Engineer: What is the target, and where does the binder sit?

Analyst: It is a Fusobacterium protein with an alanyl-transfer RNA synthetase family domain. The site combines helices, strands and loops, mixing hydrophobic and acidic side chains. All structures and binding outcomes here are computed, not measured.

Engineer: Here is the target: MENIKVNIKKISDKTYEILNSPFYVDGKGGQLGDRGTISDVNIVEVKENLVILDKNLEDGEYTYFIDEKRREDIRQQHTAQHIFSAEAYNNFGLNTVGFRMAEEYTTVDLDQKDISKEIIDKLEELVNNDIKTDIVVEEEIYTNEEAHKIENLRKAIKDKIKGDVRFIKIGDIDICACAGFHVSRTSQIEIFKIINYENIKGNYTRFYFLAGERAKADYNKKHDIIKKLTNIFSCKDDEILEMLDKSLTEKVKVSTELKSLSMKYAELMVKDFENTFIEYKEHKVLIYNEDENLVNILPRFVNLDKFLLLSGYVKNYALNSNIYDCKAIISSITKSFPTIKGGGGKNKGNIKLDKAYSRDELIELIKKGIDNNNE

And the starting 70-residue minibinder: GEEIFEGMTNKEIGRFLQAAARIVRSNDQRGKARVLPLLIAAHAYASKGDSWNARHFKRRARIMTEFLTS

The two are predicted to dock like this:
């Protein structure tokens, strides 16, 4: 078999000029471009008269290979898009205003927002019925004059096209000008699945779809997720949502009960805790950094008319008092320790520490805040 | 004429004619507005000898009739 060859010339790192390139350009007509190899070096992107490789080559002539499995995938997506766009136009008056084939999915933008679920389900049904029918997909080349005589085209021929026009004809469903790759029969698409849709700018709806092997792979992936969920909950597929709701409800209940118990404990322990105060320059200071569940509760029970309370966990602390100026003390701390952040009002403020502090370190920190406050 | 029904079974033709007749005789303005123009277009193209457009509009009329009556 004769080798198929290209001549390449480097224009920058990993980027080569190719005259009369055999590779379909990425993004042309909304379609993905070719992949493959030049001298066993991978093609990673195709541009007009350019190819981007994953390794450098010397200038010269080389054999190339086009990934035909990739081309078949592209044919499936592109013909599925033509059928979808045609069925949307023919039956519901929905015009295609955008098309983009990506590696992950294909998008089609239709020129209406809030398209009903009834219509969306019907479109998916119609496309899959068209696939099942095994309709012949034909290429027909018309002169420019002949092409402009065709009535009722869903996609107008662009005025800039001056030569012959290639049409893709899908049975009685569609005639559309297109330079891209297509299957020869609709059954080769195998399956079509709309995986998402959303309103977008311009009062359009963007549809996301998969065809062929991509749709089968997506089903398998989602099946595996569901299987993992049934194992987690020890349930059937149709019980997952109920089990999740029960789990979330129990989480809220346990969290509520923990808060209630923490409130009772704080009430019982507060007098003993208040007896642990230290006195420094006429301030009666309480420091709490132990049980995270009590940190936000203690200010409700401590006599803030008598004490300055510094309470927190790890790096996040609050300062509370009704008789000492928390704002002034925090300001003094942040001036003395630039890596410590904080702010607040006279009766309550917050402090973000730069590390976890021990009780003794917290005592020295609050003493420094009191010392530098001239009041 | 006969070109409108090319490629349909006798059963499909019967269902189509029944649905179209019901729409024509009904007060259903959505059905009249959406199906009748397609049937008229199919007939007009058949009369011009444009078999592709005749079949195309016939197909659209059938799909819309089924959608509105399901």

How do they meet?

Analyst: Mainly through binder helix 3. Its W52 lies against target K169, D172, D174 and I175, its R55 and R59 form salt bridges, and its I63, M64 and F67 cover a patch around target N91 and F92.

Engineer: The first candidate is F57Y, where the binder's phenylalanine rests against target N152. What happens?

Analyst: Predicted binding is about the same. The tyrosine only grazes N152, so its hydroxyl seems to add little. The starting design stays.

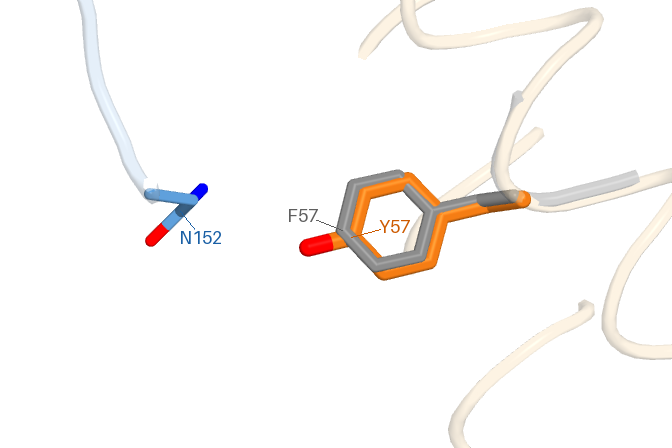
F57Y beside target N152, with the old side chain gray, the new one orange and target residues blue. Each close-up shows one of several predicted models, with close polar atoms joined by dashes; the description keeps to bonds found in a majority of the models.

Engineer: What about R15E/R25G? Neither helix 1 arginine has a steady target contact.

Analyst: The modelled interaction gets stronger, making this the best design so far. Neither replacement gains a lasting contact, so the interface offers no explanation, and neither mutation can take the credit alone.

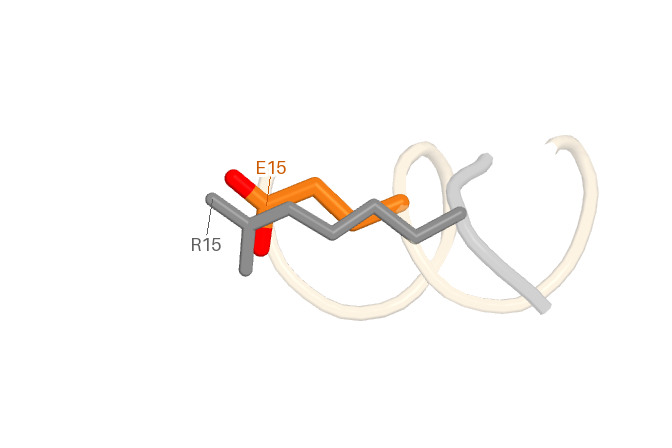
R15E, with no target residue near enough to draw.

Engineer: And E6R, at a loop position with no regular partner on the target?

Analyst: It is predicted to be harmless but no improvement, and is not kept. The arginine finds no partner either, which may be why reversing the charge matters little.

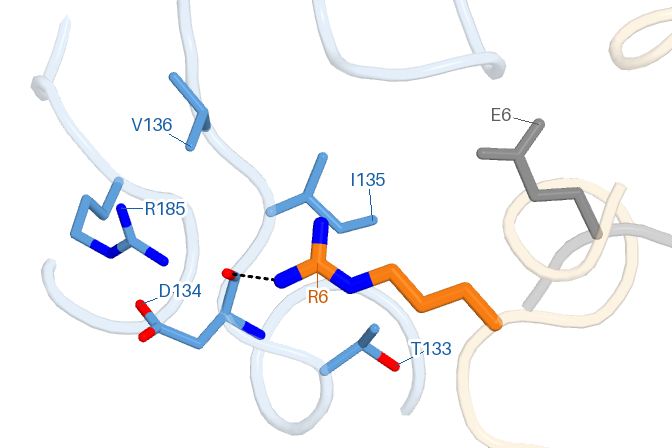
E6R with the designs overlaid, showing target T133 to V136 and R185.

Engineer: How does I40R fare? That helix 2 isoleucine has no steady target contact.

Analyst: Predicted binding is much stronger, and I40R joins R15E/R25G in the best design so far. R40 makes no steady contact itself. Elsewhere, binder K11 now meets target E151, and binder Q18 lies against target Y89 and hydrogen bonds to its backbone. Binder Y45 loses its hydrogen bonds to target E151 and N152. The effect is probably indirect, perhaps through how the helices settle.

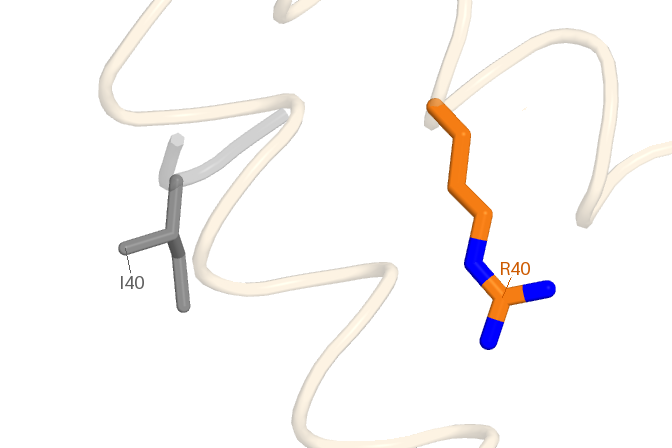
I40R with the designs overlaid and no target residue within drawing range.

Engineer: Take R60E/F67H. Binder R60 touches target N90 and hydrogen bonds to its backbone, while F67 nestles against target F92, E118, I119 and K122.

Analyst: This is a far poorer predicted binder and is dropped. It cannot be placed reliably on the target. Histidine may be too polar for the patch at F92, or glutamate may be repelled by the acidic surface, but the pair hides which matters.

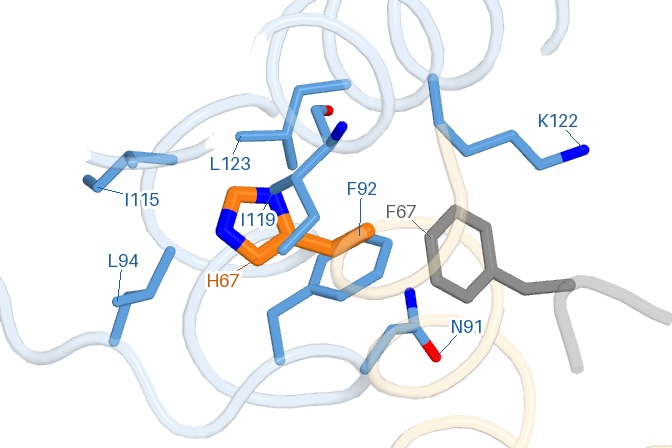
F67H with the designs overlaid, among target residues including F92, I119 and K122.

Engineer: What of E15R/R55L? Binder E15 just brushes target N152, and R55 forms a salt bridge with target D172.

Analyst: Predicted binding holds level, and neither is kept. R15 brushes N152 too, and L55 still leans on D172 without the salt bridge. That charge pair looks dispensable, unless the mutations offset each other.

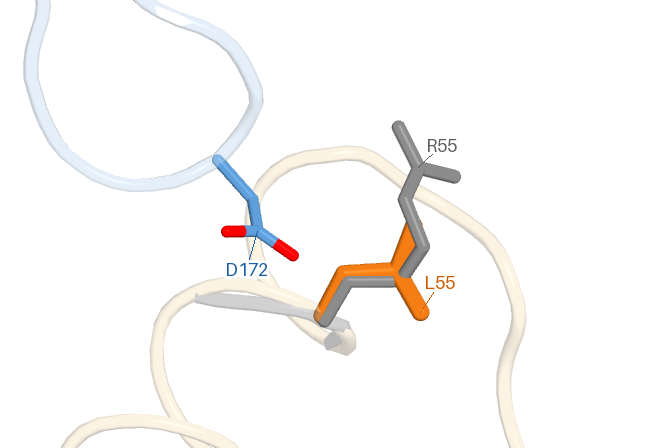
R55L next to target D172.

Engineer: Consider R59F/F67M. Binder R59 forms salt bridges with target E87 and D130 and touches D172 and I173. F67 sits against target F92 and its neighbors.

Analyst: The modelled interaction gets much weaker, so the pair is discarded. No dependable binding arrangement emerges. Phenylalanine cannot balance the acidic residues, and methionine lacks a flat ring to lay against F92. Either loss could be responsible.

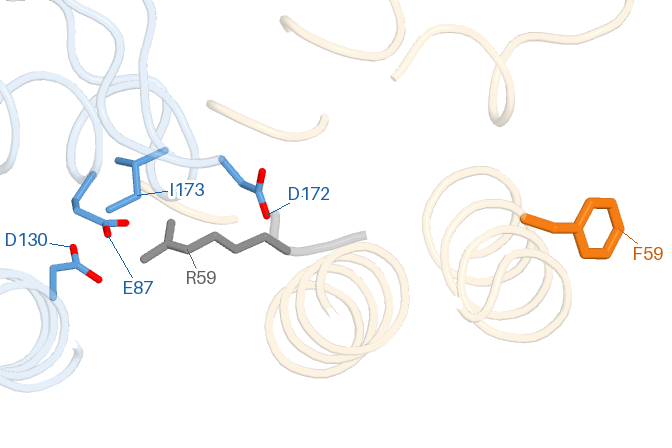
R59F with the designs overlaid, showing target E87, D130, D172 and I173.

Engineer: And R55K/R60G, changing the binder arginines that meet target D172 and N90?

Analyst: Predicted binding hardly moves, and the best design so far stands. K55 touches D172 without a salt bridge, G60 skims target N91, and binder Q18 gains a hydrogen bond to target Y89. R60's bond to N90 therefore seems optional, though that doesn't show glutamate would be tolerated there.

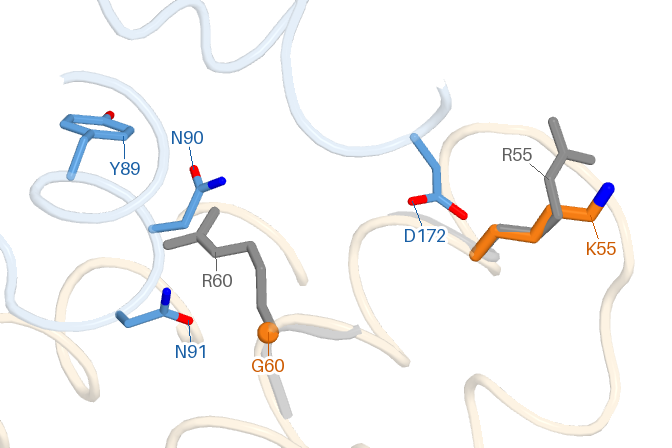
R60G and R55K with target Y89, N90, N91 and D172.

Engineer: What does A21N do? The binder's alanine tucks against target N91 and F92, with a hydrogen bond between its backbone and that of target G93.

Analyst: It is predicted to be neutral and is left out. Asparagine lies along target N90 to G93 and hydrogen bonds to the backbones of Y89 and N90. However, binder Q18 and G25 lose their respective bonds to the Y89 backbone and target Q112. The gains and losses plausibly cancel.

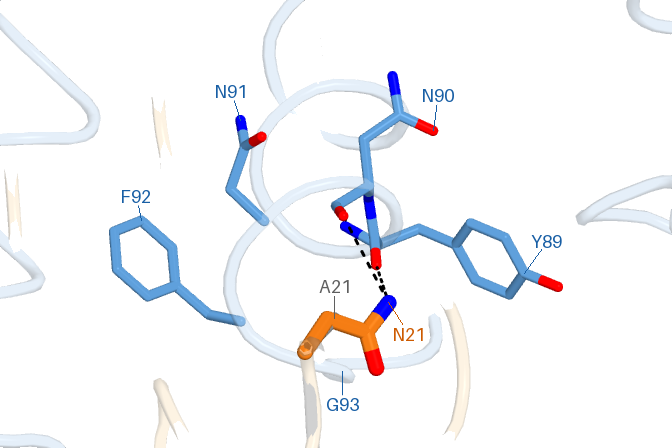
A21N alongside target Y89 to G93.

Engineer: Then G25R/M64Q? The backbone of binder G25 hydrogen bonds to target Q112, and M64 rests on target N91.

Analyst: Predicted binding is far weaker, so both are set aside. The binder shifts, R25 has no steady contact, and Q64 bonds to the N91 backbone. Binder Y45 regains its bonds to target E151 and N152, while K11 and Q18 lose their contacts, undoing the exchange seen with I40R. Arginine may keep helix 1 from seating closely, though M64Q could also contribute.

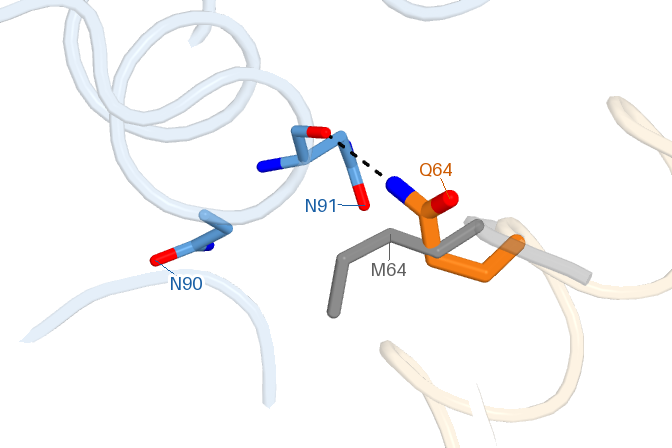
M64Q near target N90 and N91.

Engineer: How about R59K, at the binder arginine paired with target E87 and D130?

Analyst: The modelled interaction is essentially unchanged, and arginine stays. Lysine holds only the D130 salt bridge, suggesting that a positive charge reaching D130 is enough.

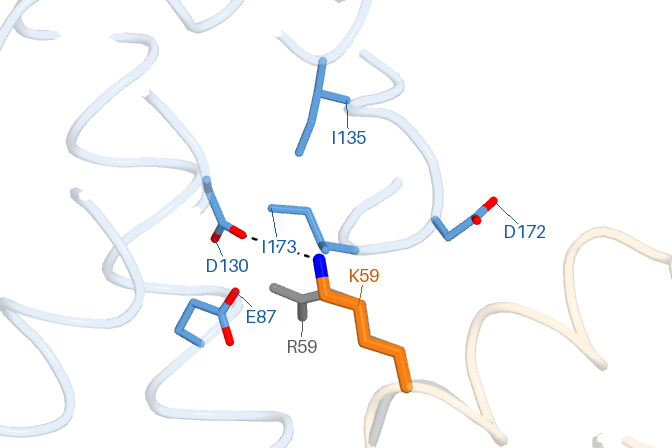
R59K with target E87, D130, I135, D172 and I173.

Engineer: And V24A, where the binder's valine presses on target F92?

Analyst: It is neither a better nor a poorer predicted binder, so valine remains. Alanine only lightly touches target N91, F92 and I119, so valine's extra bulk apparently contributes little.

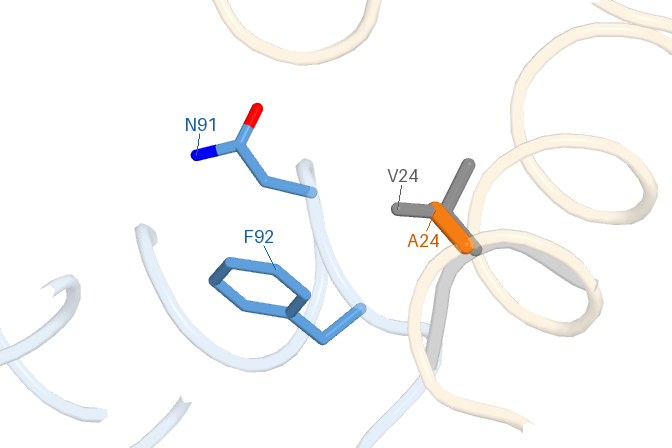
V24A facing target N91 and F92.

Engineer: What comes of K11H/R55K? Binder K11 lies against target E151, and R55 pairs with target D172.

Analyst: Predicted binding is similar, and neither is carried forward. H11 stays against E151 and hydrogen bonds to it and target N152, while K55 again touches D172 without a salt bridge. Added hydrogen bonds need not bring a net gain, perhaps because water competes for them.

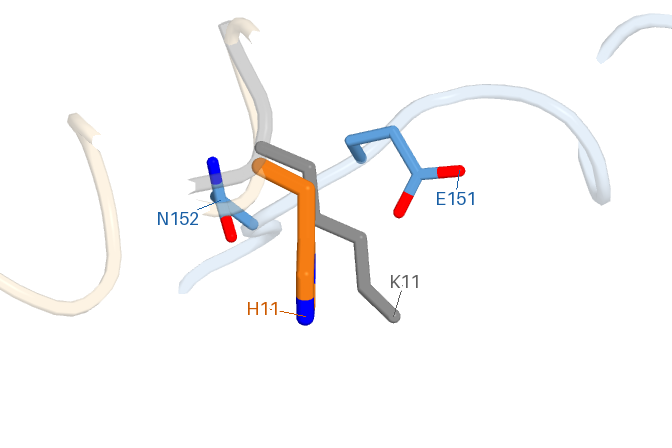
K11H by target E151 and N152.

Engineer: What about A21Y, replacing the binder alanine that meets target N91, F92 and G93?

Analyst: It is predicted to be very harmful and is not kept. Tyrosine touches F92 and G93, but the backbone bond to G93 disappears. So do binder Q18's bond to the Y89 backbone, V24's contact with F92 and G25's bond to Q112. Since asparagine is tolerated, the likely problem is size, with the ring wedging helix 1 away.

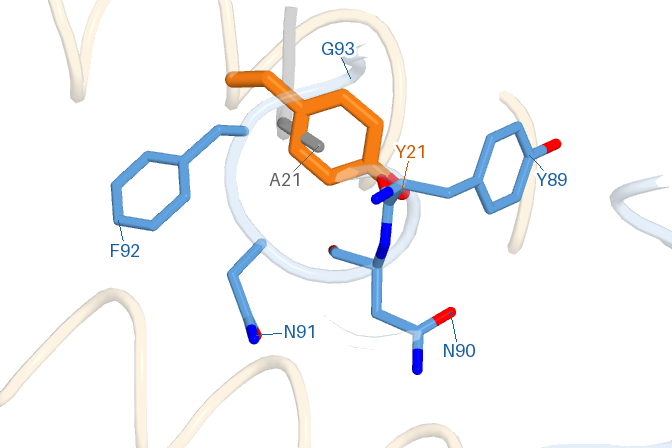
A21Y against target Y89 to G93.

Engineer: Which design is best overall?

Analyst: The one carrying R15E/R25G/I40R, a far better predicted binder than the start, with a confidently modelled interface: GEEIFEGMTNKEIGEFLQAAARIVGSNDQRGKARVLPLLRAAHAYASKGDSWNARHFKRRARIMTEFLTS

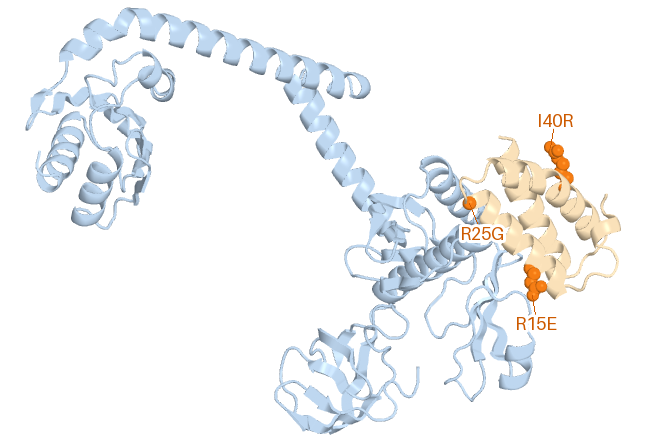
The final complex, with the target pale blue, the binder pale orange and side chains that differ from the start as orange spheres.

Engineer: So what does this target want from a binder?

Analyst: The predictions favor helix 1 lying close to the target, with binder Q18 at target Y89, a small or modest side chain at position 21, and G25 near target Q112. They also favor R40, although it acts away from the interface.

On helix 3, they favor a positive charge at position 59 facing target D130, and keeping M64 and aromatic F67 around target N91 and F92, though the evidence for positions 64 and 67 comes from paired mutations. Binder W52, H56 and I63 also carry contacts but are untested. Binder positions 11, 24, 55 and 57 tolerate the changes tried, and position 60 accepts glycine alongside R55K.

They argue against a bulky ring at position 21, and against the combinations R60E/F67H, R59F/F67M and G25R/M64Q.